User: A tyrosine sits among three phenylalanines on the strands of this site, on the cyanophage baseplate Pam3 plug gp18 domain-containing protein.

Target: MIMQQIPVTQSPHQEQTFEFNGTKIRLTLRFNSVGRFWAMDVFELVNQKQICTGQALACGVPLLVRSTQPYFFFLEDESGAELDPMEISDLGTRCFLYIGEKSS

Starting nanobody: ELQLVESGGGLVQAGGSLTVSCAASGRSISKVILGWSRQAPGKERELVAVIFRRGYLMYADTVKGRFTISRDNAKNTLYLQMNSLKPEDTAMYYCAAAELGRVLKNYWGQGTQVTVSG

Computed backbone of the complex, before any changes:
Amino acid sequence: MIMQQIPVTQSPHQEQTFEFNGTKIRLTLRFNSVGRFWAMDVFELVNQKQICTGQALACGVPLLVRSTQPYFFFLEDESGAELDPMEISDLGTRCFLYIGEKSS
Amino acid sequence: ELQLVESGGGLVQAGGSLTVSCAASGRSISKVILGWSRQAPGKERELVAVIFRRGYLMYADTVKGRFTISRDNAKNTLYLQMNSLKPEDTAMYYCAAAELGRVLKNYWGQGTQVTVSG
Repeated sequence: MIMQQIPVTQSPHQEQTFEFNGTKIRLTLRFNSVGRFWAMDVFELVNQKQICTGQALACGVPLLVRSTQPYFFFLEDESGAELDPMEISDLGTRCFLYIGEKSS
Repeated sequence: ELQLVESGGGLVQAGGSLTVSCAASGRSISKVILGWSRQAPGKERELVAVIFRRGYLMYADTVKGRFTISRDNAKNTLYLQMNSLKPEDTAMYYCAAAELGRVLKNYWGQGTQVTVSG
């Protein structure tokens, strides 16, 4: 099983590009202060394809599993309580973001 | 340190069934993400199935509906029940674990061979 940690911060709007299994990905993370959740946008640079917009981050469950791309995201709550990141400060401190390979 | 040992591989006729097991030691499997991968000769290793701590399951399209991943936390053991086996399922099957946190740790077993004839 191939998983890779994505370094993240508490900045309420952050963007990075990285490569996973030959795919170049632009990841945007935003904190929604009204709804009290972190959201992600995923864009594939070579294909110029928006994979998702405003995907809410939840801990302990695979994200984007049912879409067609060969990867998923996973947010780990290091405390073990499986609590979603409802505060700006939760990301990169208690909640850690990963990308993992789907098999097909 | 988590150690993984696969067993239960063997020769089976096409259309048959087989269960492979992965015994874990040194640490409880209840806190890791577990999965099975396979590698056929001359091919890249591919992920077959994953079970997450909260019980969510993920399967490769090629095995969906035929294979079932499960775990028994009391026995510290991961299982893969394989039904309706095809010759293209022939591969070395590897147990895998991912321990998440500030430092990602990956663990692999030695593999167990599954050969599907006919």

What kind of evidence is there on mutating the nanobody?

Model: Every structure and outcome here is computed rather than measured, with each mutation's effect inferred from a modelled interface.

User: What happens with Phe52Leu in CDR2 and Gly101Val in CDR3?

Model: Binder Phe52 rests against target Pro62, Phe72 and Phe74, while Gly101's backbone hydrogen-bonds to target Tyr98. The variant is predicted to bind far worse than the start, with no reliable placement. Leucine may underfill the aromatic patch, or valine may crowd the backbone contact.

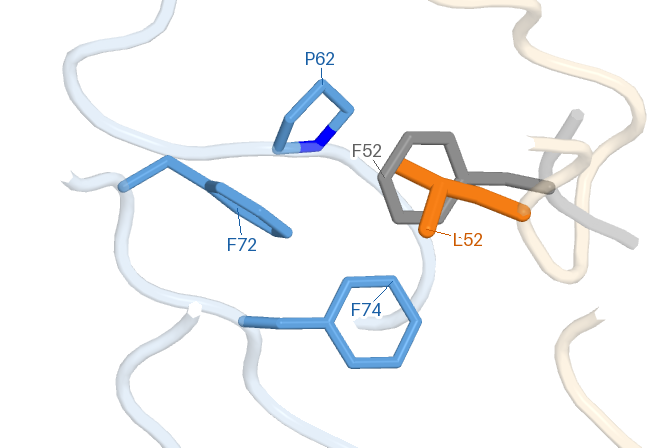
Phe52Leu beside target Pro62, Phe72 and Phe74, with the old side chain gray, the new one orange and target residues blue. These views use one predicted model apiece and draw its polar contacts as dashes; the text goes by what most predictions agree on, which may be fewer bonds.

User: And Ala96Trp, at the base of CDR3?

Model: The alanine only grazes target Met1. Predicted binding is worse than the start's. Tryptophan settles against that methionine while binder Ile33 and Trp108 lose it, so the ring may displace existing packing.

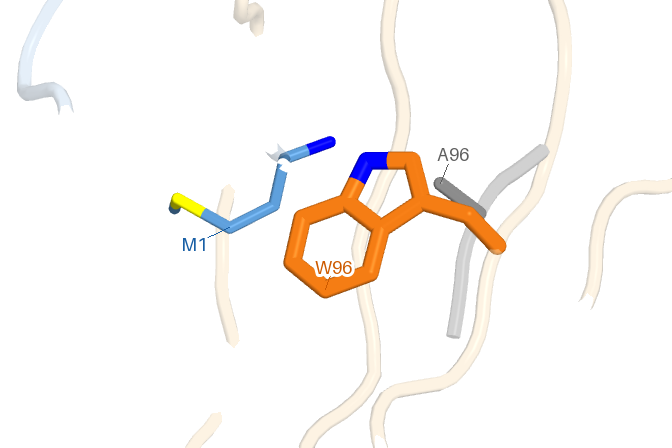
Ala96Trp beside target Met1.

User: What about Phe52Met with Leu100Phe?

Model: Phe52 covers the aromatic patch, and CDR3's Leu100 meets target Met3, Phe74, Glu76 and Tyr98. This pair is predicted to bind far worse than the start. No dependable pose emerges; either mutation could spoil a close fit despite remaining hydrophobic.

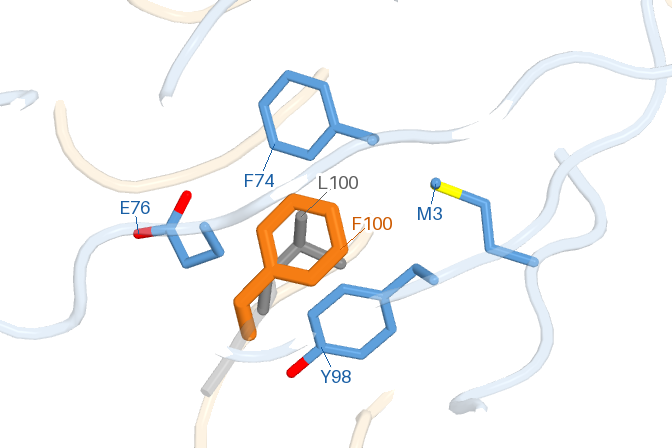
Leu100Phe among target Met3, Phe74, Glu76 and Tyr98.

User: And Met58Ile together with Ala96Trp?

Model: CDR2's Met58 lies against target Val65, Phe72 and Lys102, and Ala96 grazes target Met1. The variant is predicted to bind better and becomes the best design so far, so both mutations carry forward.

Isoleucine keeps the same partners. Binder Trp96 and Trp108 now meet target Ile2, and framework Leu47 trades target Met1 for Glu101 and Lys102. Since Ala96Trp alone fares worse, Met58Ile makes the difference here, perhaps because its stiffer, branched side chain seats this edge differently.

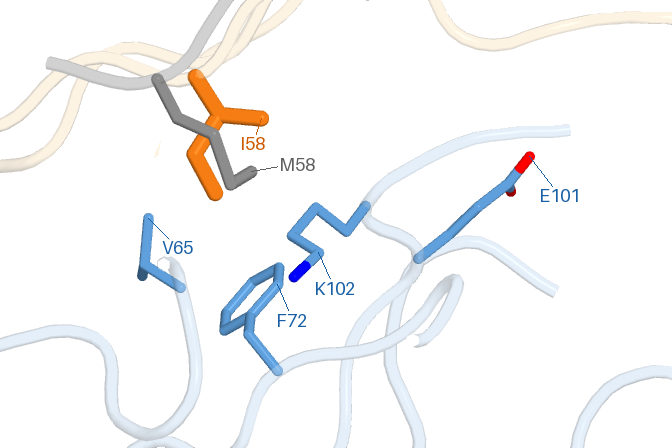
Met58Ile with target Val65, Phe72, Glu101 and Lys102.

User: From there, what do Arg53Lys, Arg54Tyr and Arg102Lys do?

Model: In CDR2, Arg53 forms salt bridges with target Glu76 and Glu82, while Arg54 reaches target Glu82, Gly60 and the Cys59 backbone. CDR3's Arg102 pairs with target Glu78 and leans on Phe96. The result is predicted to bind far worse. Lys53 keeps its bridges, but Tyr54 merely rests on target Glu82 and binder Lys102 hardly reaches its partners, suggesting that the cost lies with the latter two.

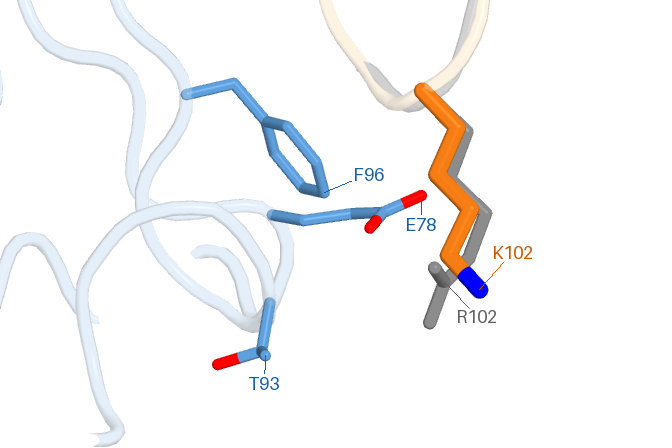
Arg102Lys near target Glu78, Thr93 and Phe96.

User: How about Gly101Tyr, Leu104His and Asn106Trp, all in CDR3?

Model: Gly101 bonds to target Tyr98, Leu104 contacts target Met3, Gln4 and Tyr98, and Asn106 brushes that methionine. Modelled binding is far worse than for the best design so far, and the placement is uncertain. The larger rings may not fit where this loop hugs the target.

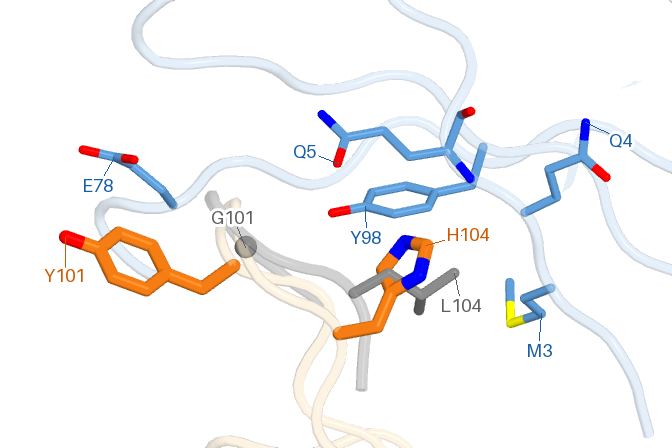
Leu104His and Gly101Tyr with target Met3, Gln4, Gln5, Glu78 and Tyr98.

User: And Ile58Gln alone?

Model: Ile58 touches target Val65, Phe72 and Lys102. With glutamine, the nanobody is predicted to bind worse. Only the lysine contact survives, probably because a polar amide suits valine and phenylalanine poorly.

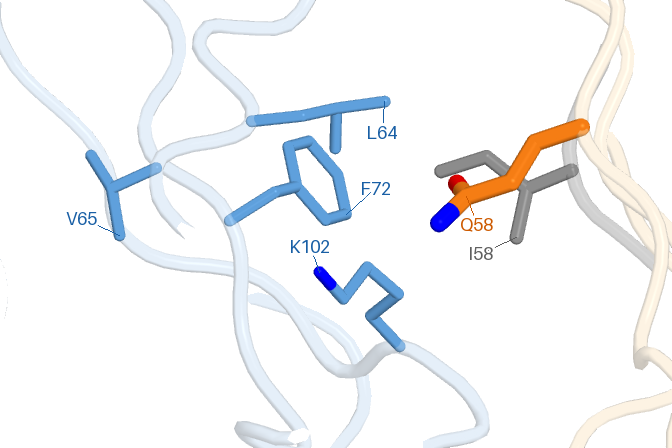
Ile58Gln beside target Leu64, Val65, Phe72 and Lys102.

User: What of Ile33Tyr with Leu100Phe?

Model: CDR1's Ile33 shares target Met3 and Phe74 with binder Leu100. This variant is predicted to bind far worse and finds no convincing pose. The rings may overfill that shared space, although neither is tested alone.

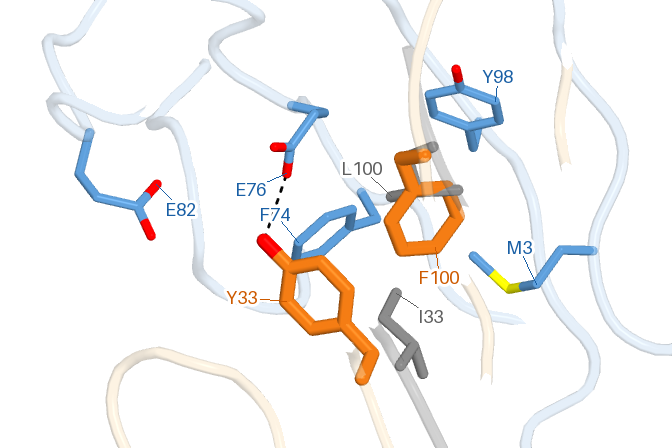
Leu100Phe and Ile33Tyr with target Met3, Phe74, Glu76, Glu82 and Tyr98.

User: And Ile33Trp, Arg53His and Leu100Asn?

Model: Ile33 and Leu100 cover target Met3 and Phe74, and Arg53 bridges target Glu76 and Glu82. The prediction is worse binding. The pose shifts: Trp33 meets target Met3, Glu76 and Tyr98, His53 hydrogen-bonds to that glutamate, and Asn100 has no stable partner. New framework contacts with target Glu101 and Ser104 apparently cannot offset the lost leucine packing and CDR2 salt bridges.

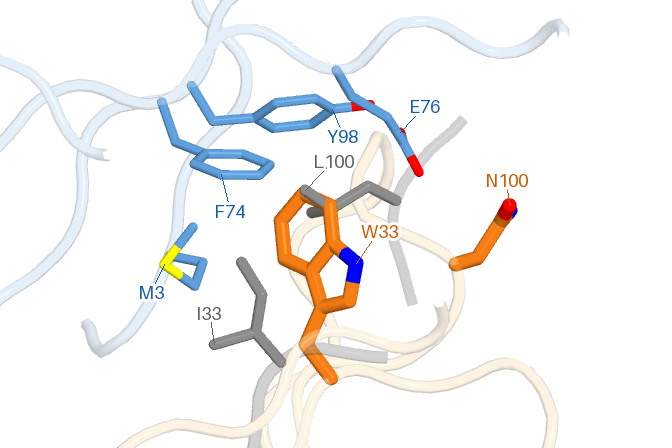
Ile33Trp and Leu100Asn with target Met3, Phe74, Glu76 and Tyr98.

User: What does Phe52Trp do by itself?

Model: Phe52 sits against target Pro62, Phe72 and Phe74. The tryptophan variant is predicted to bind far worse, without a trustworthy placement. Alongside the leucine and methionine variants, this suggests a patch that fits a phenyl ring's size and shape.

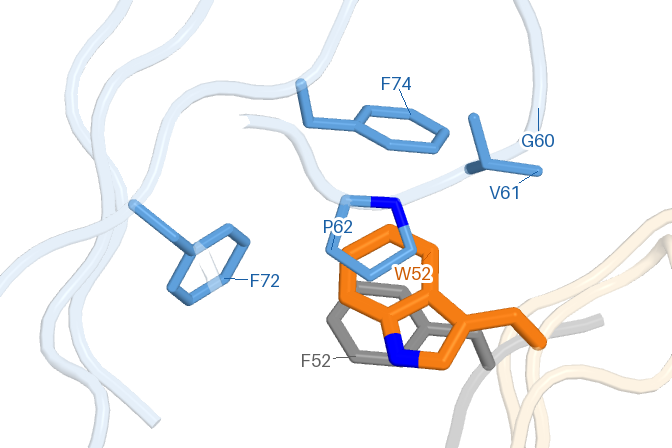
Phe52Trp near target Gly60, Val61, Pro62, Phe72 and Phe74.

User: And Tyr56Met with Arg102Ile?

Model: CDR2's Tyr56 lies over target Val61 and Pro62, while Arg102 engages target Glu78 and Phe96. Expected binding is worse. Met56 keeps only the proline and Ile102 only the phenylalanine, so reduced packing and the missing salt bridge are both plausible causes.

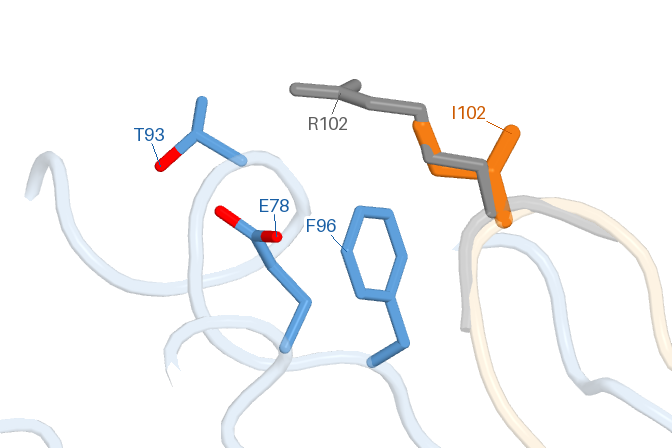
Arg102Ile near target Glu78, Thr93 and Phe96.

User: How do Tyr56Val and Gly101His fare?

Model: Tyr56 covers target Val61 and Pro62, and Gly101 bonds to target Tyr98. This combination is predicted to bind far worse. Val56 retains just the proline, His101 loses the backbone bond, and binder Leu104 also leaves target Tyr98. As in the other Gly101 variants, a side chain may push CDR3 away.

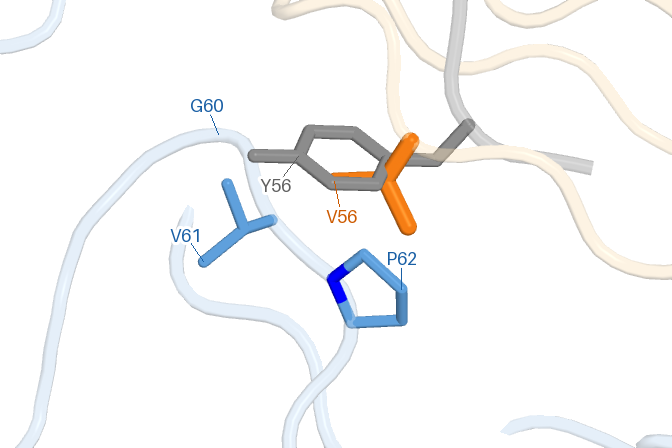
Tyr56Val beside target Gly60, Val61 and Pro62.

User: What about Ile33Leu, Arg53Lys and Val103Tyr?

Model: Ile33 contacts target Met3 and Phe74, Arg53 bridges target Glu76 and Glu82, and CDR3's Val103 skims target Gln5. The variant is predicted to bind better, so all three join the best design so far.

Leu33 keeps target Met3, Lys53 keeps target Glu76, and Tyr103 only brushes target Gln5 and Tyr98. Binder Arg102 exchanges its salt bridge for backbone hydrogen bonds to target Gln5 and Glu78. CDR3 may sit more snugly, but no single mutation can take credit.

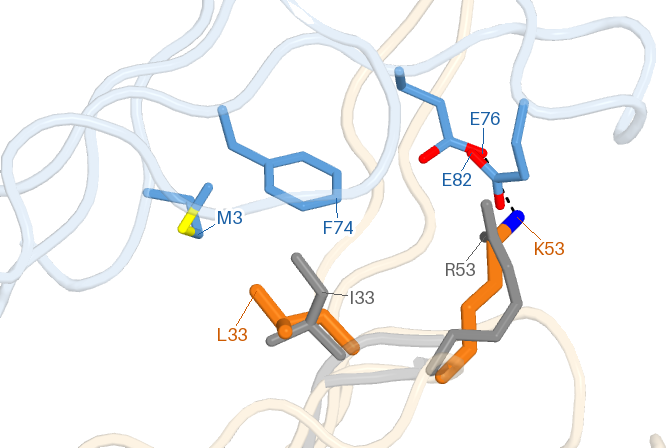
Arg53Lys and Ile33Leu with target Met3, Phe74, Glu76 and Glu82.

User: And Ser28Thr with Trp96Ala?

Model: CDR1's Ser28 has no lasting contact, whereas Trp96 rests on target Ile2. Binding is predicted to be worse. Thr28 stays unengaged, Ala96 grazes target Met1, and binder Trp108 loses target Ile2. The tryptophan therefore seems useful once binder Ile58 is present.

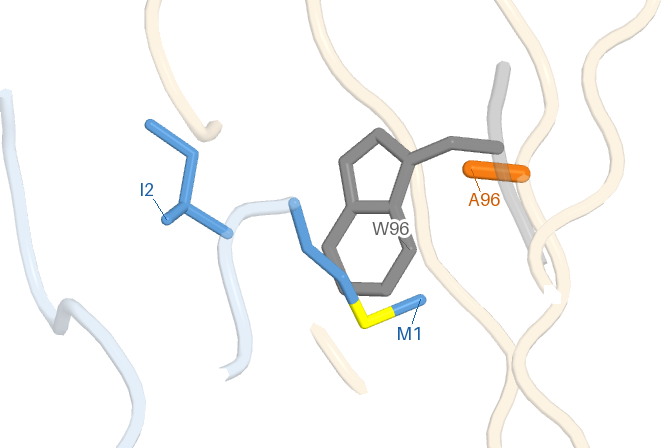
Trp96Ala beside target Met1 and Ile2.

User: What follows from Tyr59Glu, Arg102Tyr and Tyr103Asp?

Model: CDR2's Tyr59 skims target Lys102, and Tyr103 skims target Gln5 and Tyr98. Arg102 hydrogen-bonds with target Gln5, Glu78 and Thr93 and leans on Phe96. The variant is predicted to bind worse. Neither new acid finds a steady partner, and Tyr102 loses the hydrogen bonds, which probably outweighs some added framework contacts.

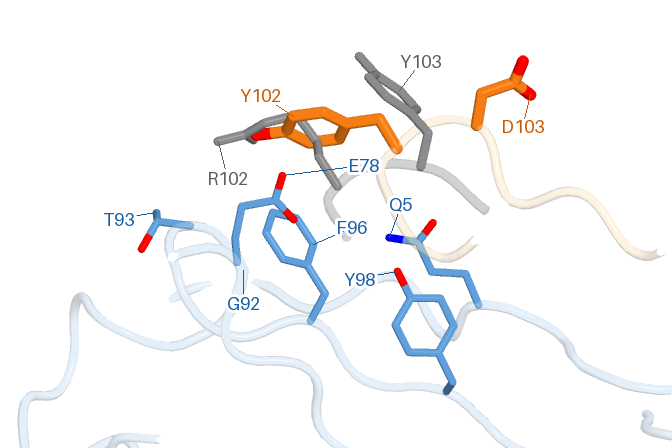
Arg102Tyr and Tyr103Asp with target Gln5, Glu78, Thr93, Phe96 and Tyr98.

User: And Lys53Asp, Tyr56Asp and Trp96Ala?

Model: Lys53 pairs with target Glu76, Tyr56 covers target Val61 and Pro62, and Trp96 meets target Ile2. Predicted binding is again worse. Asp53 lies near target Glu82, where repulsion is likely, Asp56 keeps only the proline, and the packing on target Ile2 disappears. Each could contribute.

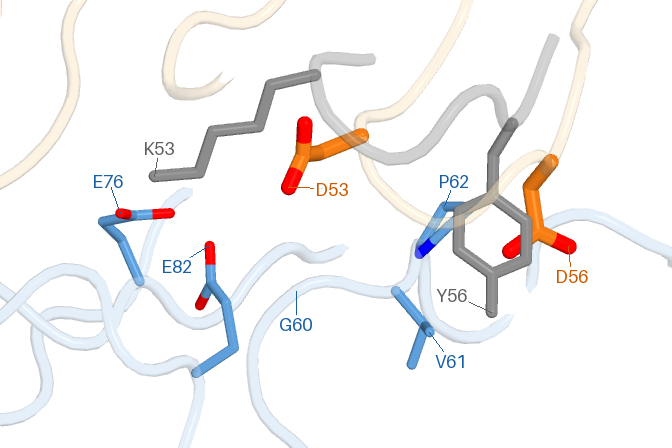
Tyr56Asp and Lys53Asp with target Val61, Pro62, Glu76 and Glu82.

User: What does Asn106Thr do?

Model: In the best design so far, CDR3's Asn106 has no consistent target contact. The threonine variant is predicted to bind better and is kept. Thr106 only brushes target Ile2, so the contacts do not really explain the gain.

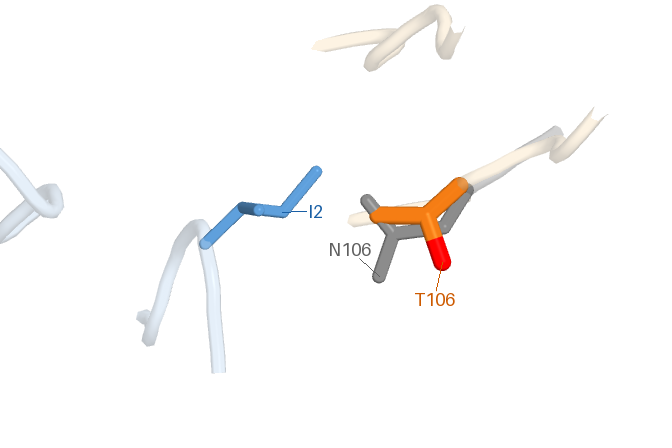
Asn106Thr beside target Ile2.

User: Which design is best overall?

Model: That last one, which carries Ile33Leu, Arg53Lys, Met58Ile, Ala96Trp, Val103Tyr and Asn106Thr. It is predicted to bind far better than the start, with a confidently modelled interface.

Final nanobody: ELQLVESGGGLVQAGGSLTVSCAASGRSISKVLLGWSRQAPGKERELVAVIFKRGYLIYADTVKGRFTISRDNAKNTLYLQMNSLKPEDTAMYYCWAAELGRYLKTYWGQGTQVTVSG

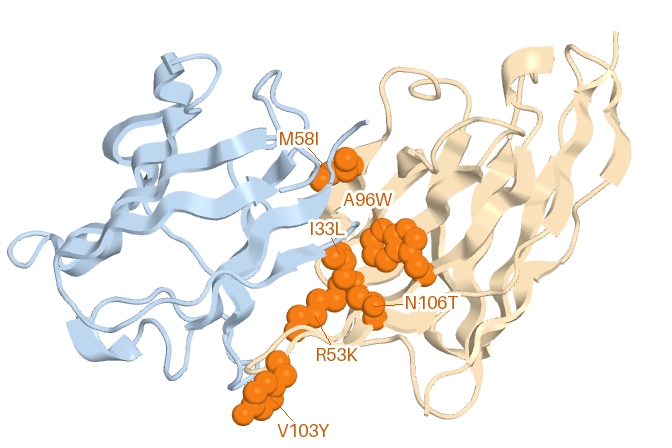
The final complex, with the target pale blue, the binder pale orange and side chains that differ from the start as orange spheres.

User: So what does this target want from a binder?

Model: The predictions favor a closely fitted hydrophobic center: binder Phe52 on target Pro62, Phe72 and Phe74, and binder leucines 33, 100 and 104 around target Met3. Binder Gly101 holds the CDR3 backbone against target Tyr98.

At the edges, they favor binder Tyr56 over target Val61 and Pro62, and binder Ile58 on target Val65 and Phe72, accompanied by Trp96 on target Ile2. Positive side chains at binder 53 and 54 suit target Glu76 and Glu82, while binder Arg102 supplies hydrogen bonds and packing. Threonine is favored at binder 106 for unclear reasons.

In the binder, the predictions argue against tryptophan at 52, glutamine at 58, and Trp96 alongside the original Met58. Less directly, because those mutations come in groups, they discourage any side chain at 101, aromatic rings at 33 or 100, an acid at 53, and replacing Arg54, Tyr56 or Arg102.